# Mutating a nanobody against a Gilvimarinus cupin

The surface this nanobody covers, on a cupin domain-containing protein from Gilvimarinus, is a stretch of β-strands with adjoining loops. Acidic side chains lie there among polar, aliphatic and aromatic ones. All structures and binding effects described here are computed predictions, not laboratory measurements.

Target sequence: MSFHVIMSKVQNCSILTRSGEPETVEIGVVGWTLQTMNDSGVSLLVLRAEPEADYFAMHTSDEAWLAYVIKGCATLIAGSEPDDITDGIDCYAGDFITFDASTPHAWQTDGHSFEVVLAKLAA

Starting nanobody: QVQLVETGGGLVQTGGSLRLSCKASGRLSPPGRIGWFRQAPGKERDFVAKIQWVGTLTTYADSVKGRFTISRDNASNMVYLLMNNLKPEDTAVYYCAAADPGKRTPVEAEDYEYWGQGTQVTVSS

Co-folded model of the target and the binder:
Amino acid sequence: MSFHVIMSKVQNCSILTRSGEPETVEIGVVGWTLQTMNDSGVSLLVLRAEPEADYFAMHTSDEAWLAYVIKGCATLIAGSEPDDITDGIDCYAGDFITFDASTPHAWQTDGHSFEVVLAKLAA
Amino acid sequence: QVQLVETGGGLVQTGGSLRLSCKASGRLSPPGRIGWFRQAPGKERDFVAKIQWVGTLTTYADSVKGRFTISRDNASNMVYLLMNNLKPEDTAVYYCAAADPGKRTPVEAEDYEYWGQGTQVTVSS
């Protein structure tokens, strides 16, 4: 038994639709890939690292993010500047991580594969 | 500059255990790594294990997985290699080494910038 929701207009109903293709972005760090998708007011990133990926050095985002580790592990590194690292936490599949806007952070996989999805949080 | 000093080597019987220590002094740039290598006579230095300076992720050579454990004491700047179930094939000079943050995972000796003087481990039959 199934039933179907019949839409009348986009403004007044939900429809099942296929989003556009995610964009693959070269981020200039060997062994890392980034896919992005922005649709219907939602922004997602999927960040992947191979086991031999380079250190993904300290960087920030203007946005806040909620991250979920899909696969593998990495160390999330915190600091105030590229050379001023203050802490690190190991992240494993199943972990949730939140980032405030403009939080300096880095990723080190150190021989492990890693895959994380990040959703942009509202300001 | 980082200086590394290994201690804890010695003679041990097959099946025995030994714990090596490496004291780091000077400044290692976070998020560097500290590792252990070993060199048997006439051989090149082989990777044994490493641990991150920040965080605790570890990597082991296949030949030592399940028998050796690398660990770190944050308060004392010490890195340890606990070696259990030792075999004659483990006989070597063991070196502590350190690498600054690199572009890749440092499992090759050429990726390590700083080296200790080594400590002899001999496993008798």

Numbering is sequential along each chain, with no antibody scheme. Each variant is built on and compared with the baseline, the best design so far.

## T56Y and T105P

Q: What happens when threonines in CDR2 and CDR3 become tyrosine and proline?

A: Predicted affinity decreases. Binder Thr56 hydrogen-bonds to target Asp90 through backbone and side chain, while binder Thr105 rests against target Asp110 and Gly111, bonding to the latter's backbone. Both threonine hydroxyls disappear, but the variant cannot be placed reliably, and neither mutation can be singled out.

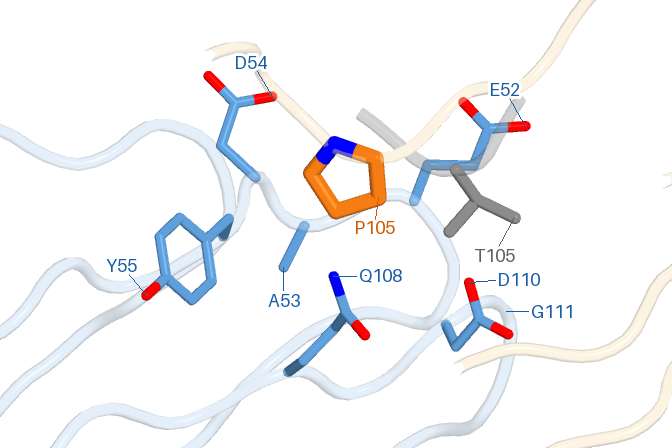
T105P overlaid on the earlier pose near target Asp110 and Gly111, with the old side chain gray, the new one orange and target residues blue. The close-ups each come from a single predicted structure, whose polar contacts are dashed; the discussion ignores those that don't recur across predictions.

## L57S

Q: How does a small, polar serine fare at CDR2 position 57?

A: It is predicted to impair binding. Binder Leu57 nestles against target Cys73, Ala74, Asp90, Tyr92 and His112. Serine yields no dependable binding geometry, probably because it cannot cover this patch as a larger nonpolar side chain does.

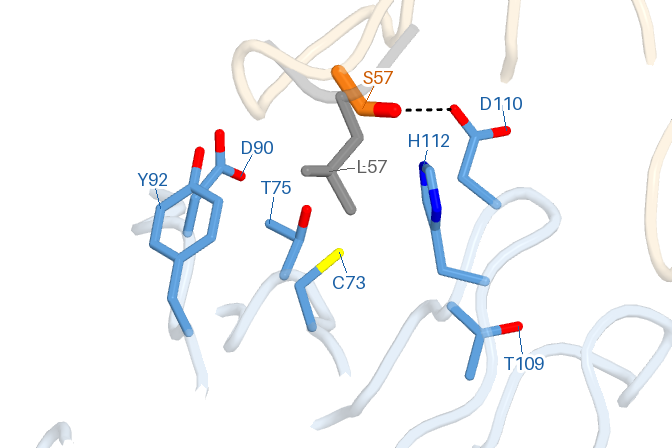
L57S beside target Cys73, Asp90, Tyr92 and His112.

## V107L

Q: What does a longer aliphatic side chain do in CDR3?

A: Predicted affinity stays about level, and the baseline stands. Neither residue makes lasting contact with the target. Elsewhere, binder Pro31 loses its packing against target Ile85, apparently at little cost.

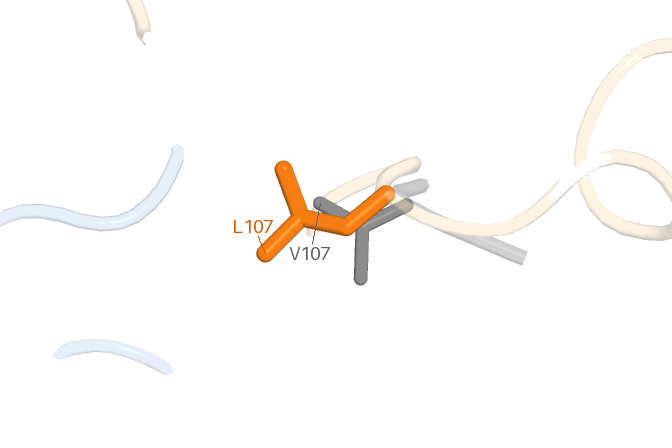
V107L, with no target residue near enough to draw.

## Q52I and T105P

Q: What follows from pairing isoleucine in CDR2 with proline in CDR3?

A: The pair underperforms in silico. Binder Gln52 hydrogen-bonds to target Thr75 and Gln108, and binder Thr105 to target Gly111. Neither new side chain can form such bonds, a possible cost in this setting, though the variant's placement is too uncertain to tell.

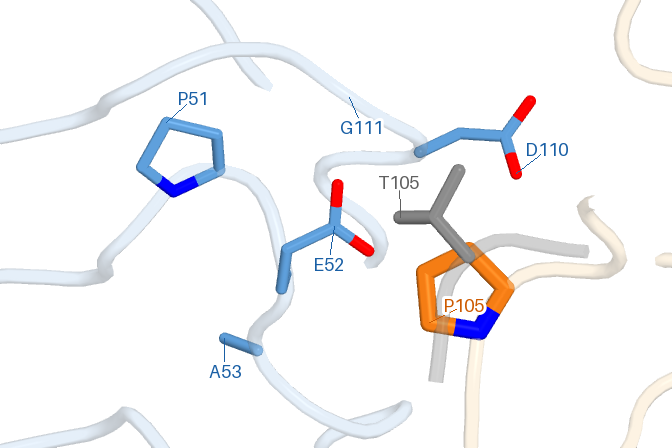
T105P near target Pro51, Glu52 and Gly111.

## R104G and T105P

Q: What if that proline has a glycine before it?

A: Predicted binding is essentially unchanged, so neither mutation is kept. Binder Arg104 only grazes the target, whereas Gly104 makes a backbone hydrogen bond to target Asp54. Binder Pro105 trades threonine's hydrogen bond for packing against target Pro51 and Glu52, still touching Gly111. Gains and losses may cancel.

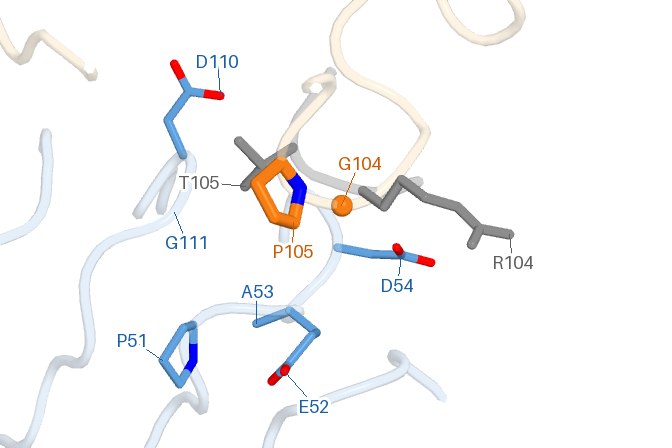
R104G and T105P beside target Pro51, Glu52, Asp54 and Gly111.

## Q52S

Q: How does a shorter polar residue behave at CDR2 position 52?

A: It roughly matches the baseline in silico and is not adopted. Binder Ser52 hydrogen-bonds to target Asp90 instead of Thr75 and Gln108. Binder Arg33, Trp53 and Val54 gain packing while Pro31 and Leu57 lose some, suggesting an even exchange.

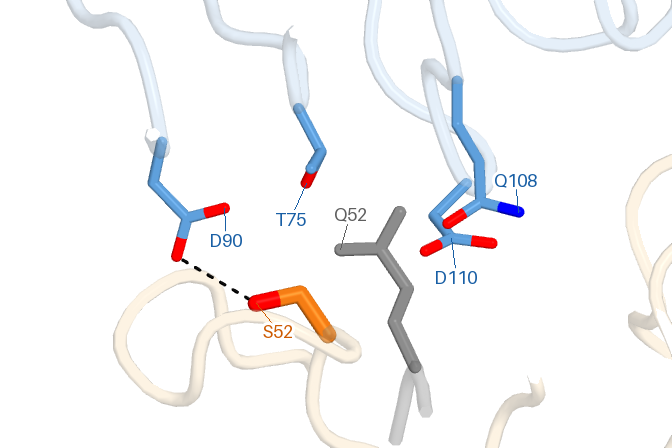
Q52S among target Thr75, Asp90, Gln108 and Asp110.

## T59Y

Q: What does an aromatic ring do at CDR2 position 59?

A: This variant is a poorer predicted binder. Binder Thr59 just brushes target Asp110, and with tyrosine no clear docking emerges. The ring may crowd that target loop, but so faint a contact explains little.

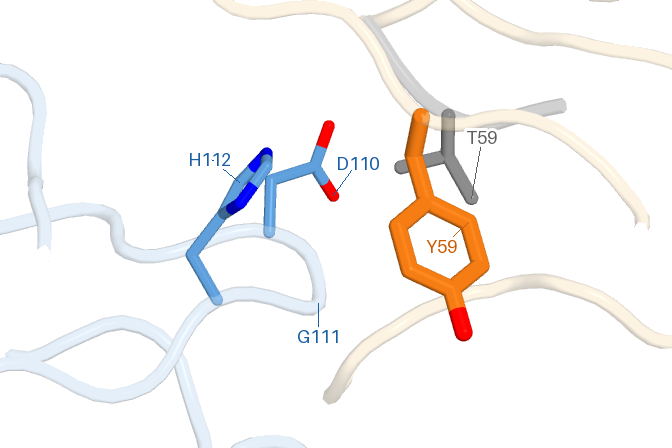
T59Y near target Asp110, Gly111 and His112.

## L57D

Q: What happens when the CDR2 leucine becomes aspartate?

A: The modelled interface deteriorates. The nanobody has no well-defined position once leucine's packing is removed. A carboxylate would sit near target Asp90 and might repel it, although the serine result suggests that losing nonpolar bulk is enough.

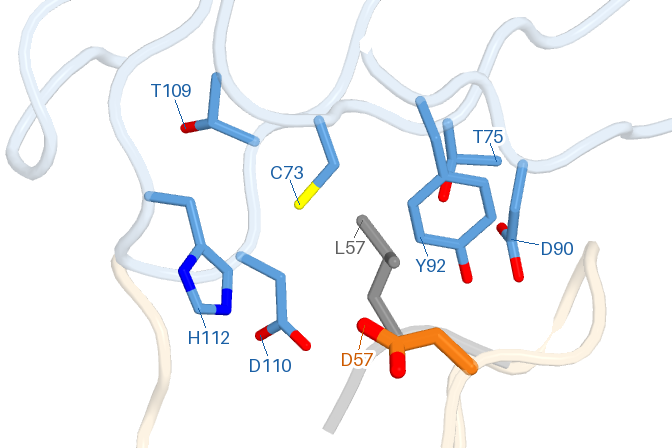
L57D beside target Cys73, Asp90 and His112.

## G55R and P101L

Q: How do larger residues in CDR2 and CDR3 fare together?

A: They are predicted to impair binding. Binder Gly55 skims target Thr75 and Asp90, and binder Pro101 leans on target Tyr55. The new contacts are unresolved, so crowding by arginine and altered packing by leucine both remain possible causes.

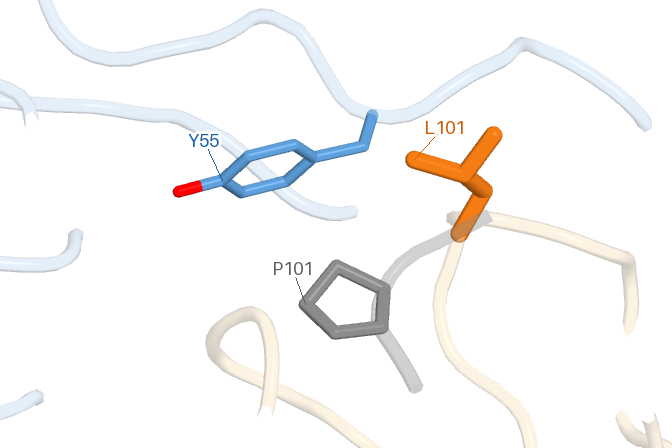
P101L next to target Tyr55.

## R33L, V54N, T56G and T58S

Q: What comes of changing the CDR1 arginine along with several CDR2 residues?

A: Predicted affinity decreases. Leucine cannot keep binder Arg33's salt bridge to target Asp110, and glycine lacks the hydroxyl that binder Thr56 offers target Asp90. Binder Val54 and Thr58 make only glancing contact beforehand. The polar losses are plausible causes, but no trustworthy complex confirms this.

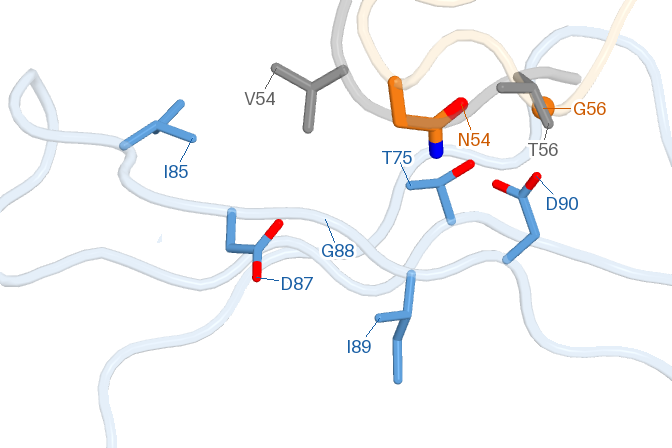
V54N and T56G overlaid on the earlier pose near target Thr75, Asp87 and Asp90.

## G55P

Q: What does swapping flexible glycine for rigid proline do in CDR2?

A: The variant underperforms in silico. Binder Gly55 hardly meets target Thr75 and Asp90, yet proline leaves the docking uncertain. Together with the arginine-containing variant, this suggests that the loop depends on glycine's small size or backbone freedom.

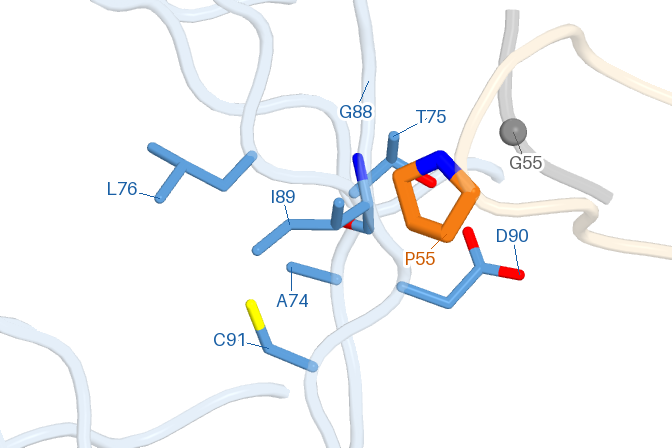
G55P overlaid on the earlier pose near target Thr75, Gly88 and Asp90.

## R104G and A109P

Q: How does CDR3 respond to glycine at 104 with proline at 109?

A: The pair is predicted to improve binding and becomes the baseline. Binder Gly104 again forms a backbone hydrogen bond to target Asp54, replacing arginine's marginal contacts. Binder position 109 has no stable target contact before or after, though proline may stiffen the loop. Their separate contributions are unknown.

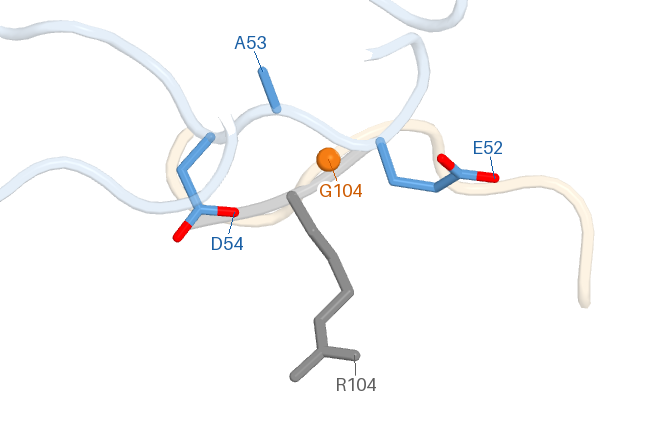
R104G beside target Glu52, Ala53 and Asp54.

## P30H, T56V, L57R and T59V

Q: What results from histidine in CDR1 plus valines and arginine in CDR2?

A: This is a far poorer predicted binder. Binder Pro30 ordinarily meets target Ile85, while binder Thr59 is peripheral. Valine at 56 removes a hydroxyl that bonds to target Asp90, and arginine puts a long, charged group in leucine's place. Without a credible bound structure, the loss cannot be apportioned.

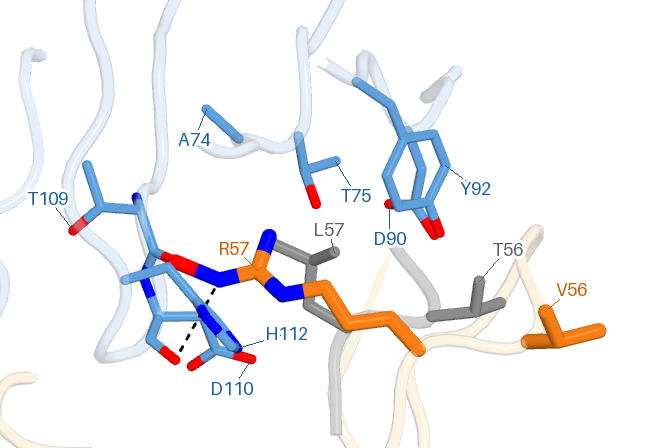
L57R and T56V near target Asp90, Tyr92 and His112.

## P30A

Q: What happens with alanine alone at CDR1 position 30?

A: Predicted affinity increases, and the mutation joins the baseline. Binder Ala30 keeps proline's contact with target Ile85 and adds target Tyr55, while binder Val54 gains packing against target Ile77. Removing the ring may let CDR1 settle more snugly.

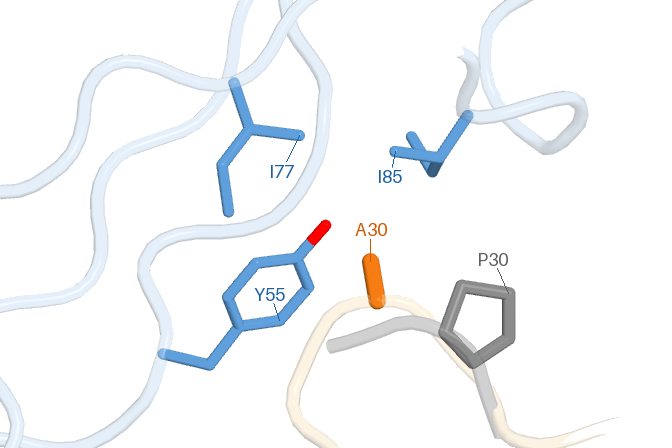
P30A among target Tyr55, Ile77 and Ile85.

## Q52I, A99T, T105P and V107L

Q: How do previously seen mutations behave on this baseline, joined by threonine at 99?

A: The modelled interface improves greatly, and all four are carried forward. Binder Ile52 packs against target Thr75 and Gln108 where glutamine made hydrogen bonds, and still meets Asp110. Binder Pro105 keeps contact with target Gly111 and adds Glu52, while binder Leu57 exchanges target Tyr92 for Thr109. Binder positions 99 and 107 remain without persistent contacts.

Q52I with T105P underperforms on the starting design, so their effect appears to depend on context, perhaps through loop shape. No single mutation can take the credit.

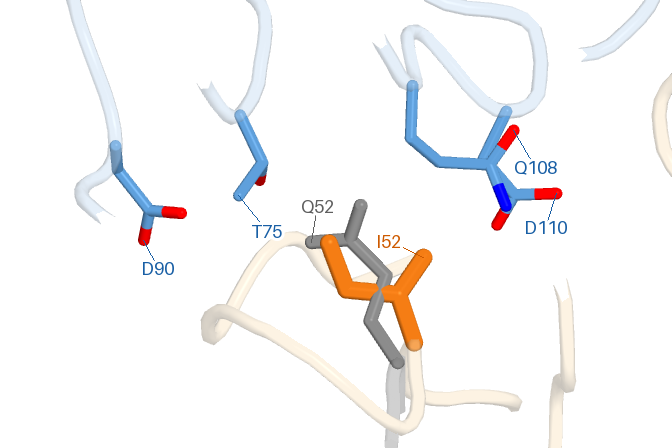
Q52I beside target Thr75, Gln108 and Asp110.

## T56Y and L57I

Q: What do tyrosine and isoleucine do side by side in CDR2?

A: Predicted affinity decreases, leaving the baseline in place. Binder Tyr56 retains the backbone hydrogen bond to target Asp90 but loses the side-chain one. Binder Ile57 swaps target Thr109 for Thr75 and adds a backbone bond to Asp90. The missing threonine hydroxyl may matter, though the mutations are not separated.

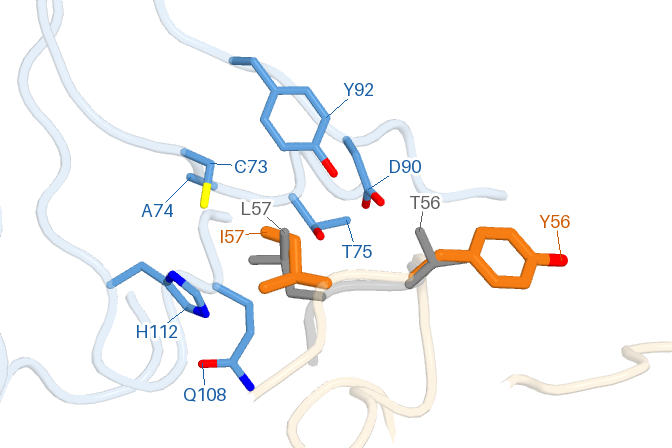
T56Y and L57I near target Thr75, Asp90 and His112.

## The resulting design

The best design carries P30A, Q52I, A99T, R104G, T105P, V107L and A109P. It far outperforms the start in silico, with moderate confidence in its predicted interface.

Final nanobody: QVQLVETGGGLVQTGGSLRLSCKASGRLSAPGRIGWFRQAPGKERDFVAKIIWVGTLTTYADSVKGRFTISRDNASNMVYLLMNNLKPEDTAVYYCAATDPGKGPPLEPEDYEYWGQGTQVTVSS

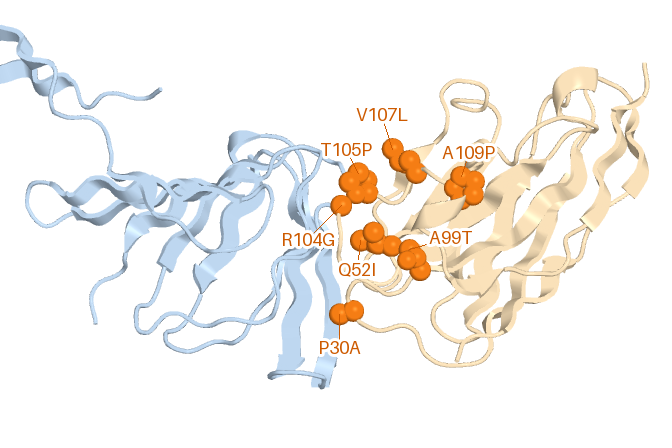
The final complex, with the target pale blue, the binder pale orange and side chains that differ from the start as orange spheres.

## What this target wants from a binder

The predictions favor polar partners for the target's aspartates. Binder Arg33 and Lys50 form salt bridges with target Asp110, binder Thr56 bonds to target Asp90, and the backbone of binder Gly104 reaches target Asp54. None of these binder positions is varied alone, but every variant replacing Thr56 underperforms.

They also favor nonpolar packing, most clearly leucine at binder position 57 against target Cys73, Ala74 and His112, and alanine at 30 against target Tyr55 and Ile85. Binder Ile52 and Pro105 are favored only in the final combination.

The predictions argue against small polar or charged residues at binder position 57, proline at 55 and tyrosine at 59. Even lightly contacting positions deserve care, and mutations that disappoint on one baseline can merit another try on the next.